# Mutants of a minibinder against RNA pyrophosphohydrolase

The target was RNA pyrophosphohydrolase from a Gammaproteobacteria bacterium.

Target sequence: MSRSFQNRGINTNLTSLSYRPAIGIVVVNARDQVLIGRRNDMVDQWQFPQGGIDPDESPSGAALRELTEETGICQGSVEILGFTQQYIKYDYPSSVIQELNVKKTWRYAGQQLQFFLLRYHGSDESIDVQNVPNPEFDAWKWVDYWEPLRLIVEFKHDLYHRALTELAPYLRLAVNP

Starting binder sequence: MSENEKKYTEEELERLADAIVNLGAVIKELASSSNDEEQQEKLKKLEEKYDATRKRFDEALEQ

The predicted pose of the binder on its target:
């Protein structure tokens, strides 16, 4: 009985100070295909929508707000099927951290994300990644559920593998109630 | 009423840093794979975006 707080205290303190809290968004259509966007700040690089959590904002509130901000999808056209139970951390490459810290202005070692699985009920024509205030994507597409693992930059592969693995059962539960 | 440039917010700094991280990683991945014309052209475009993004990030830090 004397060990109950050891893991919580250690993990929580280190994570809160050095990892930026954020959410990731896995939107699925009726065929269980997932939405990915092509980053407008790179060349031919695709990822899930993601964004930071504002102060006083719940993770689910952040996910719905970021969905609309990045894809134009109305919050009323999605249903939350599930979400990852813990934040999943990823580290920035150490060489890049060293470059960012030359001026001692960057203090994040990486990010920690909670992923949300959202069922989309709308039409493809209602998705618009460019007619939004601050576009981050210049294209979007549906791909098979596991395909993002083949497309994502290597240092995010473990993040995506863990998130998609944890979320996949929610698709089966929704189909076989 | 000062509408003059806050050229870069804290959110934009974070996005520039994220872009630098992602560009650097992809450049490294492509540079280590087999050589062909399409890959070389893509690598050159990515390096150009990296240099431009790094320049913007350095500018944002100076304001």
């Amino acid at each position: 009985m004397s060990r109950s707080f050891q893991n919580r205290g250690i993990n929580t303190n280190l994570t809160s100070l050095s990892y930026r809290p954020a959410i990731g968004i896995v939107v699925v259509n009726a065929r269980d295909q997932v939405l990915i966007g092509r980053r407008n700040d790179m060349v031919d690089q695709w990822q899930f929508p993601q964004g930071g959590i504002d102060p006083d904002e719940s993770p689910s509130g952040a996910a719905l707000r970021e969905l609309t901000e990045e894809t134009g999808i109305c919050q009323g056209s999605v249903e939350i099927l599930g979400f990852t139970q813990q934040y999943i951390k990823y580290d920035y490459p150490s060489s890049v951290i060293q470059e960012l810290n030359v001026k001692k202005t960057w203090r994040y070692a990486g990010q920690q994300l909670q992923f949300f699985l959202l069922r989309y009920h709308g039409s493809d024509e209602s998705i618009d990644v460019q007619n939004v205030p601050n576009p981050e994507f210049d294209a979007w597409k549906w791909v098979d559920y596991w395909e993002p693992l083949r497309l994502i930059v290597e240092f995010k592969h473990d993040l995506y593998h863990r998130a998609l693995t944890e979320l996949a059962p929610y698709l089966r539960l929704a189909v076989n109630p | 009423m000062s509408e003059n440039e806050k050229k870069y917010t804290e959110e934009e700094l974070e996005r520039l840093a994220d872009a630098i991280v992602n560009l650097g990683a992809v450049i490294k991945e492509l540079a280590s794979s087999s050589n062909d014309e399409e890959q070389q052209e893509k690598l050159k475009k990515l390096e150009e975006k990296y240099d431009a993004t790094r320049k913007r990030f350095d500018e944002a830090l100076e304001q």

No experiment stands behind these structures or binding outcomes; all are computed predictions.

## 1. V26L/Y50S

In the starting design, the first incumbent, binder V26 on helix 1 touched target M42, Q45 and V153, while Y50 on helix 2 had no lasting contact. The mutant was predicted to be less able to bind. L26 kept target Q45 and V153 but lost M42, and binder K42 and K49 stopped packing against target V43. The longer leucine may have fitted poorly, though Y50S could also have contributed.

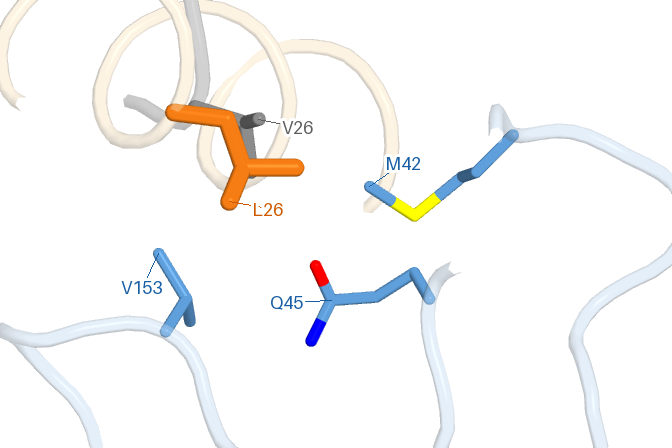
V26L beside target M42, Q45 and V153, with the old side chain gray, the new one orange and target residues blue. Each close-up shows one of several predicted models, with close polar atoms joined by dashes; a bond that most other predictions lack is treated as absent in the text.

## 2. N22L/Y50N

Binder N22, on helix 1, lay against target M42 and F155; Y50 had no stable partner. These swaps brought a decline in predicted binding. L22 added contacts with target R39 and V153, but leucine cannot hydrogen-bond to an arginine. Alternatively, Y50, replaced in both mutants so far, may have supported the binder's own fold.

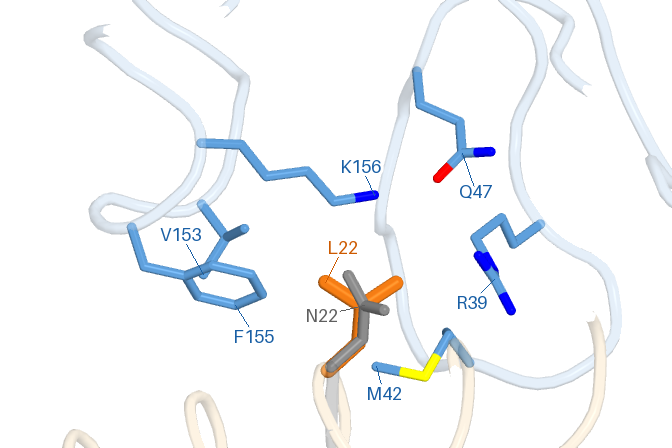
N22L among target R39, M42, V153 and F155.

## 3. A25L/L61F

Binder A25 on helix 1 touched target F155, and L61 on helix 2 touched target K103. The mutant's computed affinity trailed the incumbent's. L25 additionally reached target P93, F61 moved to target K104, and binder V26 lost target Q45. The added bulk may have unsettled the fit.

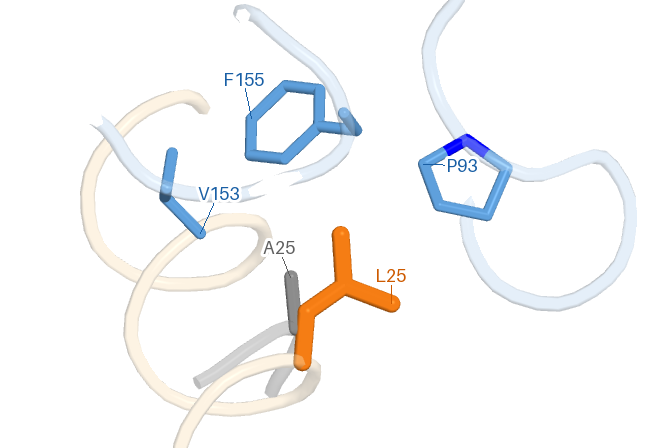
A25L with target P93, V153 and F155.

## 4. T9V/V21M/N22S

Binder T9, in a loop, made no regular contact. V21 on helix 1 nestled against target Y92, P93, V96 and F155, and N22 against M42 and F155. The mutant was modelled as a far worse binder than the incumbent. V9 found no partner, M21 kept only target P93 and F155, and S22 only M42, while binder A25 also lost F155. Thinner hydrophobic packing was a plausible cause, but no single swap could be blamed.

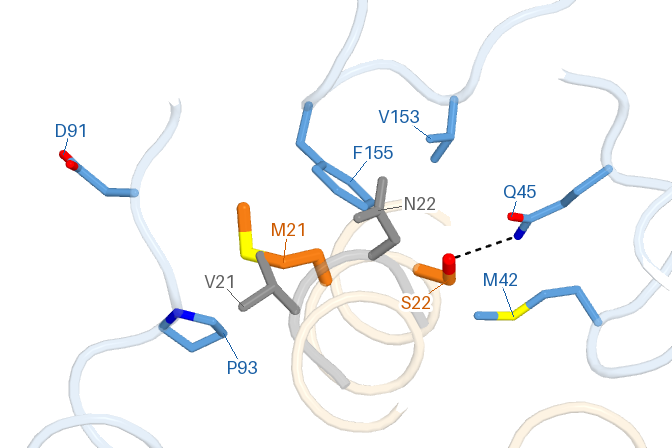
V21M and N22S near target M42, P93 and F155, with the old binder laid onto the new pose.

## 5. A17I/N22S

Binder A17 on helix 1 touched only target L100, and N22 met target M42 and F155. This pair was expected to leave the binder better able to bind, and it became the incumbent. I17 reached target Y92, L100 and W106, while S22 kept M42. Binder E10 and E11 formed salt bridges with target R20. Isoleucine probably filled a hydrophobic patch that alanine had left open, although its effect was not isolated.

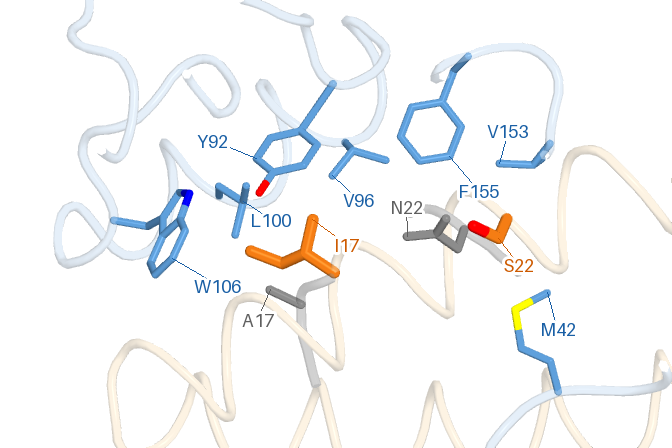
A17I and N22S with target M42, Y92, L100, W106 and F155.

## 6. E11Q/D18Q

On helix 1, binder E11 formed a salt bridge with target R20 and a hydrogen bond to the G52 backbone, despite lying near acidic E66 and E136. Binder D18 paired with target R39 and K156. Neutralizing both produced a large drop in predicted binding. Q11 only grazed target R20, G52 and E66, while Q18 hydrogen-bonded to R39 and K156. Losing both charges against these basic residues likely cost more than the hydrogen bonds returned.

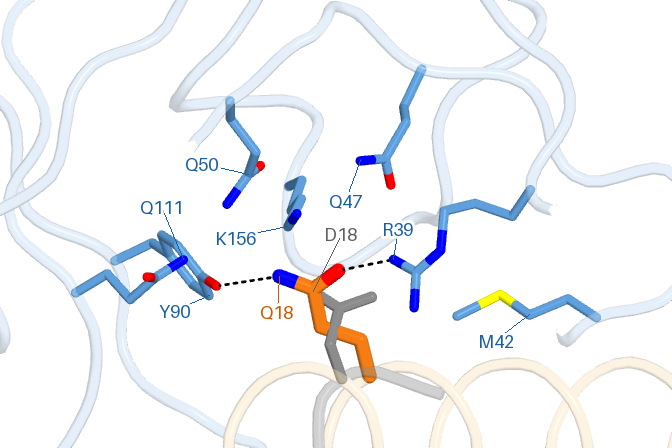
D18Q with target R39, Q111 and K156.

## 7. L23Q/E29R

Binder L23 on helix 1 rested on target M42, and E29, further along, had no persistent contact in the incumbent. The modelled affinity exceeded the incumbent's, so both swaps were kept. Q23 retained target M42 and added a hydrogen bond to the D41 backbone, while R29 remained unpaired. Binder S22 now hydrogen-bonded to target R39, and binder V26 and L46 closed on M42. Glutamine seemed to suit this loop by offering both a packing surface and a polar tip.

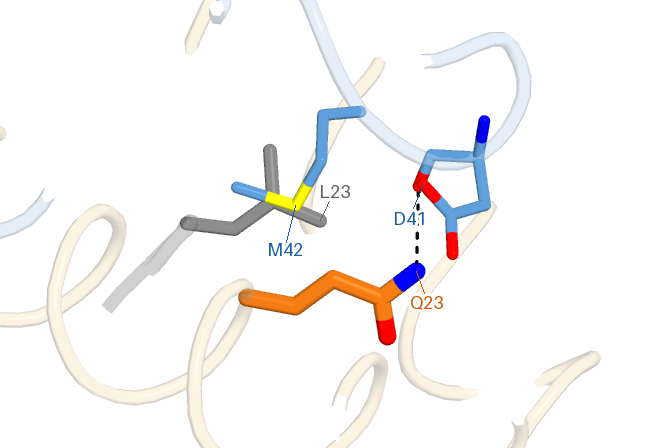
L23Q beside target D41 and M42.

## 8. I17W/S22D

Binder I17 lay against target Y92 and W106, while S22 hydrogen-bonded to R39 and touched M42. The mutant was predicted to bind about as well as the incumbent, which stayed. W17 spread over target Y92, I97, L100, V102 and W106, and D22 formed salt bridges with R39 and K156. However, the pose shifted, and binder E14 replaced E11 in the salt bridge to target R20. The rearrangement may have offset the gains.

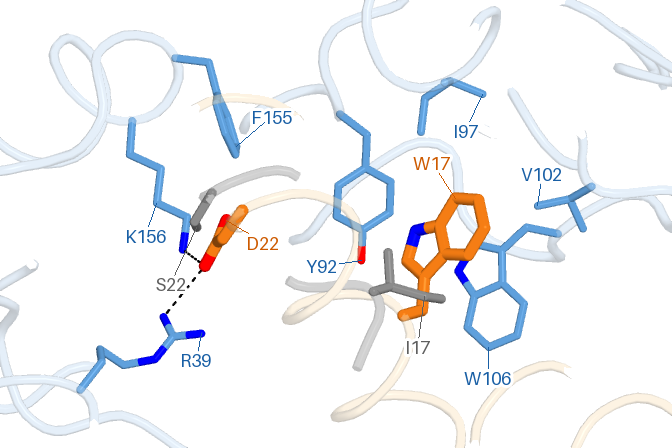
I17W and S22D with target R39, Y92, I97, V102, W106 and K156.

## 9. E11I/E14R/V26A

Binder E11 engaged target R20 and G52. E14, a turn along helix 1, touched target R20 and hydrogen-bonded to Y92 and Q111, and V26 met target M42. This mutant was expected to be far less able to bind. I11 lost its contacts, R14 put a positive charge beside target R20, and A26 only brushed M42. Repulsion in place of attraction at R20 was a likely cause, perhaps compounded by the lost packing.

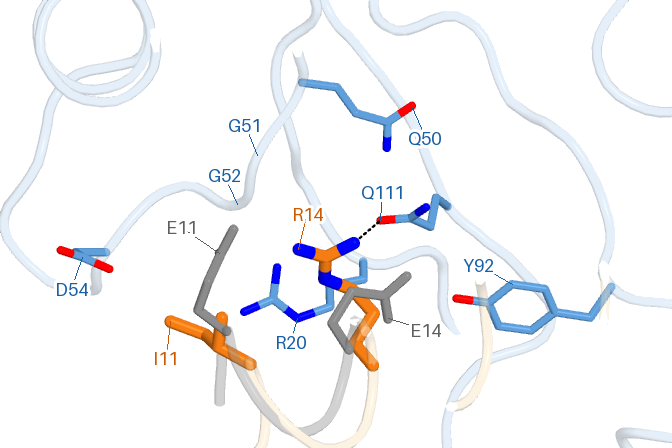
E11I and E14R around target R20, G52, Y92 and Q111.

## 10. D18Q/A19I

Binder D18 held salt bridges to target R39 and K156, and neighboring A19 skimmed R39 and D41. The swaps caused no real shift in predicted binding and were not kept. Q18 turned toward target Y92 and hydrogen-bonded to Q111, while I19 leaned on D41. Binder E11 lost its bridge to target R20 but also moved away from acidic E66 and E136. These changes apparently balanced, suggesting that D18Q alone did not explain the drop in mutant 6.

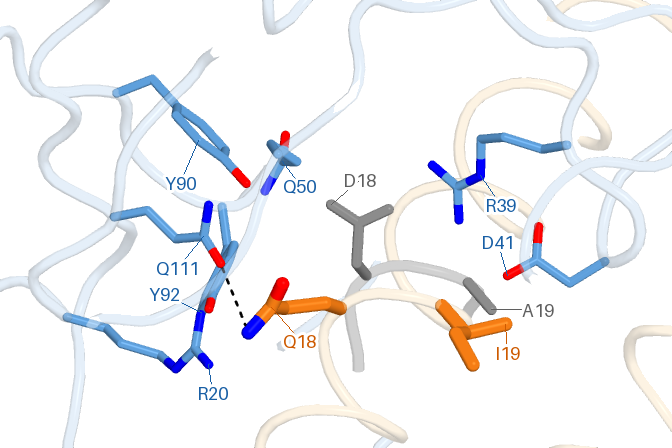
D18Q and A19I with target R39, D41, Y92 and Q111.

## 11. V21M/A25T/D58G

Binder V21 touched target P93 and F155, A25 just reached target V153, and D58 on helix 2 had no regular partner. The computed affinity surpassed the incumbent's, and all three swaps were carried forward. M21 added target Y92, T25 settled against V153, and binder F57 gained target E99; G58 made no contact. Modestly larger side chains may have filled gaps along helix 1. V21M had also appeared in mutant 4, so its value may have depended on the surrounding sequence.

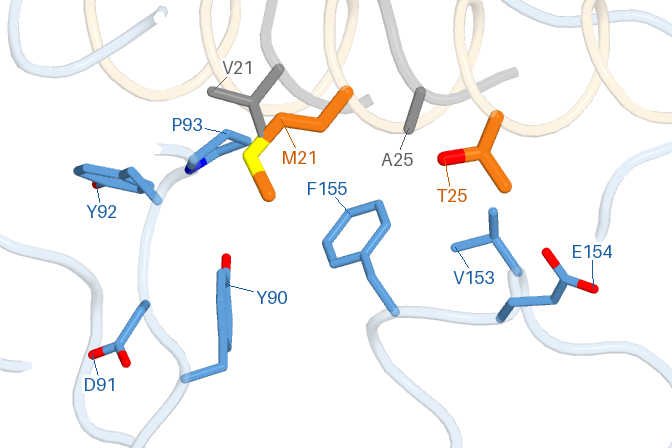
V21M and A25T against target Y92, P93, V153 and F155.

## 12. R15K/E41R

Binder R15 on helix 1 formed a salt bridge with target E136, while E41 on helix 2 had no lasting contact. The mutant was modelled as about as good a binder as the incumbent and was set aside. K15 preserved the bridge, and R41 stayed unengaged. Either basic side chain seemed adequate opposite target E136.

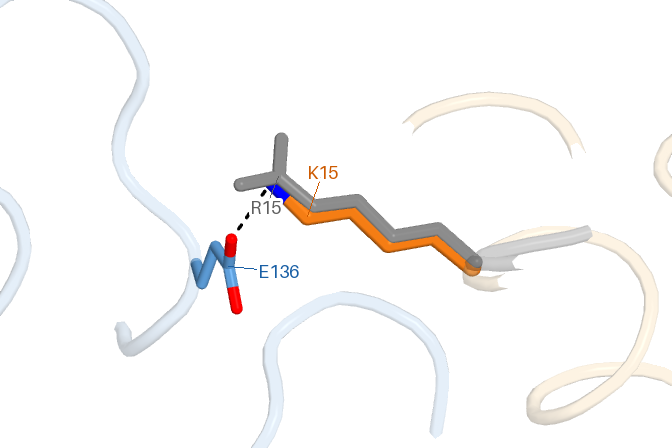
R15K opposite target E136.

## 13. Q23E/K42R

Binder Q23 touched target M42 and hydrogen-bonded to the D41 backbone. Binder K42 on helix 2 met target V43 and paired with D44. The mutant was predicted to bind less well. E23 made only glancing contact, R42 lost both partners, and binder S22 lost its bond to target R39. Glutamate lacks glutamine's hydrogen-bond donor and brings negative charge near target D41, which may have mattered alongside the lost salt bridge.

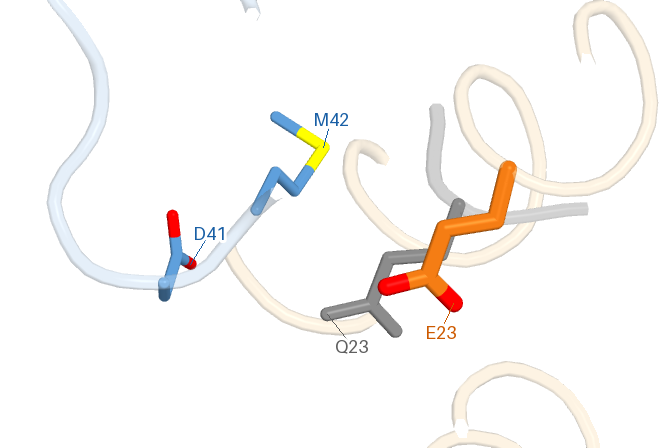
Q23E beside target D41 and M42.

## 14. S32N/R56S

Neither binder S32 on helix 1 nor R56 on helix 2 touched the target consistently. Swapping them left predicted binding about the same, and the incumbent stayed. The new residues were equally unengaged, presumably too far from the target to matter.

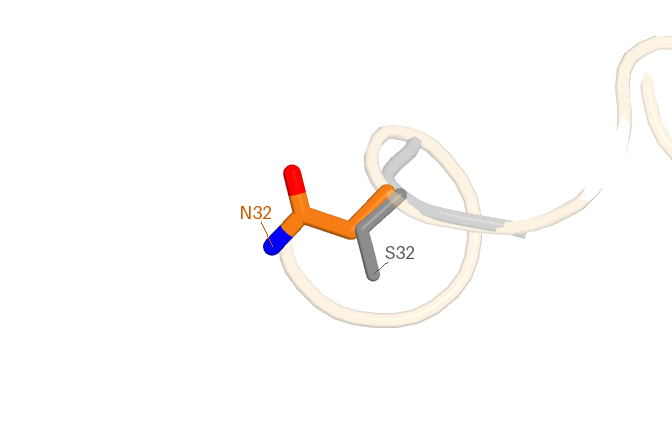
S32N, with no target residue close enough to be drawn.

## 15. D18S/Q63R

Binder D18 paired with target R39 and K156, and terminal Q63 grazed target K103. The mutant's computed affinity fell short of the incumbent's. S18 only brushed target R39, R63 skimmed K104, and binder E11 lost its bridge to target R20. Serine was perhaps too short to find substitute partners as glutamine had in mutant 10.

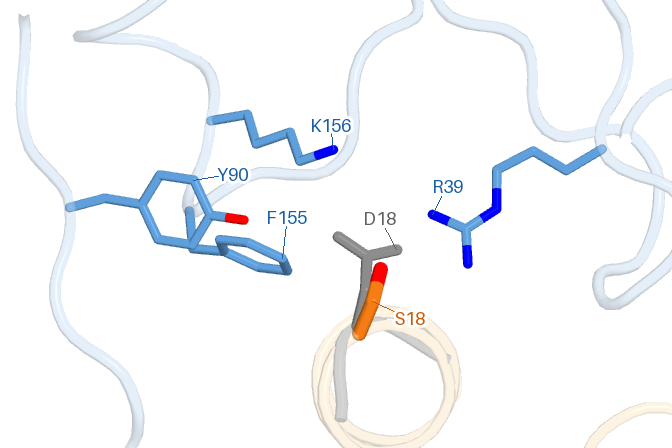
D18S near target R39 and K156.

## 16. T25Y/L46W

Binder T25 rested on target V153, and L46 on helix 2 lay against target M42 and V43. The mutant was predicted to be a far worse binder. Y25 reached target V153, E154 and F155, and W46 kept leucine's partners. However, binder S22 and Q23 lost their hydrogen bonds, and V26 lost target M42. One or both rings may have wedged helix 1 away from that loop.

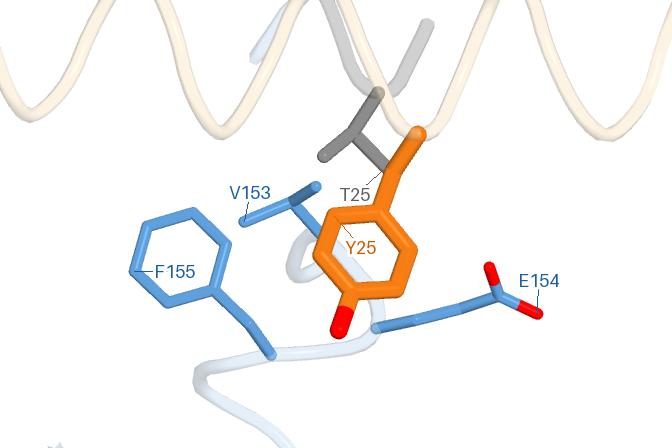
T25Y against target V153, E154 and F155.

## 17. S22A/Q23L

Binder S22 and Q23 both touched target M42, and hydrogen-bonded to R39 and the D41 backbone, respectively. The mutant was expected to bind less well than the incumbent. A22 and L23 kept target M42, and A22 added V153, but both hydrogen bonds vanished. Binder V26 and L46 also lost target M42, suggesting that the polar pair had helped seat the loop against both helices.

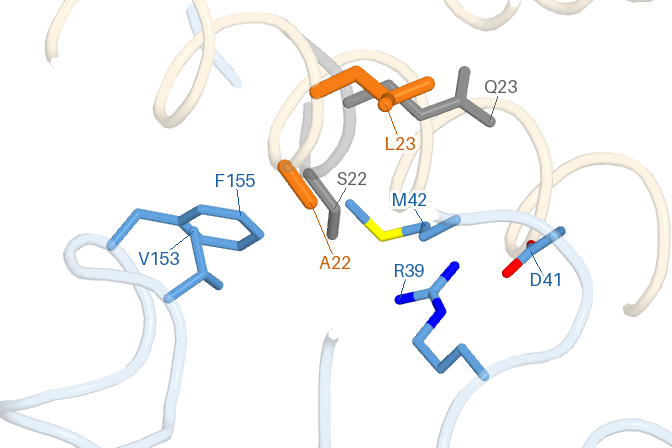
S22A and Q23L with target R39, D41, M42 and V153.

## The final design and what the target wants

The best design was mutant 11, carrying A17I/V21M/N22S/L23Q/A25T/E29R/D58G. It was predicted to bind far better than the start, with a confidently modelled interface.

Final binder sequence: MSENEKKYTEEELERLIDAIMSQGTVIKRLASSSNDEEQQEKLKKLEEKYDATRKRFGEALEQ

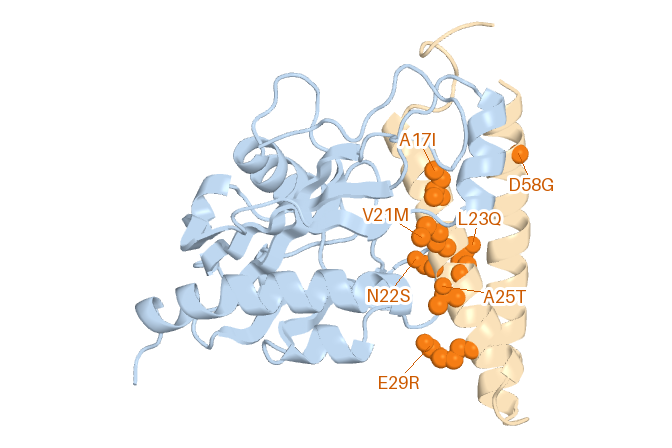
The final complex, with the target pale blue, the binder pale orange and side chains that differ from the start as orange spheres.

Helix 1 carried most of the interface, and since swaps came in groups, single-position preferences remained inferences. The predictions favored hydrophobic side chains at binder 13, 17 and 21, covering target Y92, P93, V96, L100, W106 and F155. They favored acids at binder 11 and 14 near target R20, and a base at 15 opposite target E136. Aspartate at binder 18 suited target R39 and K156, although glutamine was tolerated when it found other partners.

Around the target's M42 loop, the predictions favored a small polar residue at binder 22, glutamine at 23 and valine at 26, with a compact threonine at 25 against target V153. Helix 2 supported this loop through binder K42, L46 and K49, while R54, F57 and L61 met the target helix bearing E99, L100 and K103.

The predictions argued against bulky residues at binder 25, positive charge facing target R20, and removing the hydrogen-bonding groups at binder 22 and 23. Extra contacts did not reliably raise predicted affinity, particularly when existing polar interactions were lost.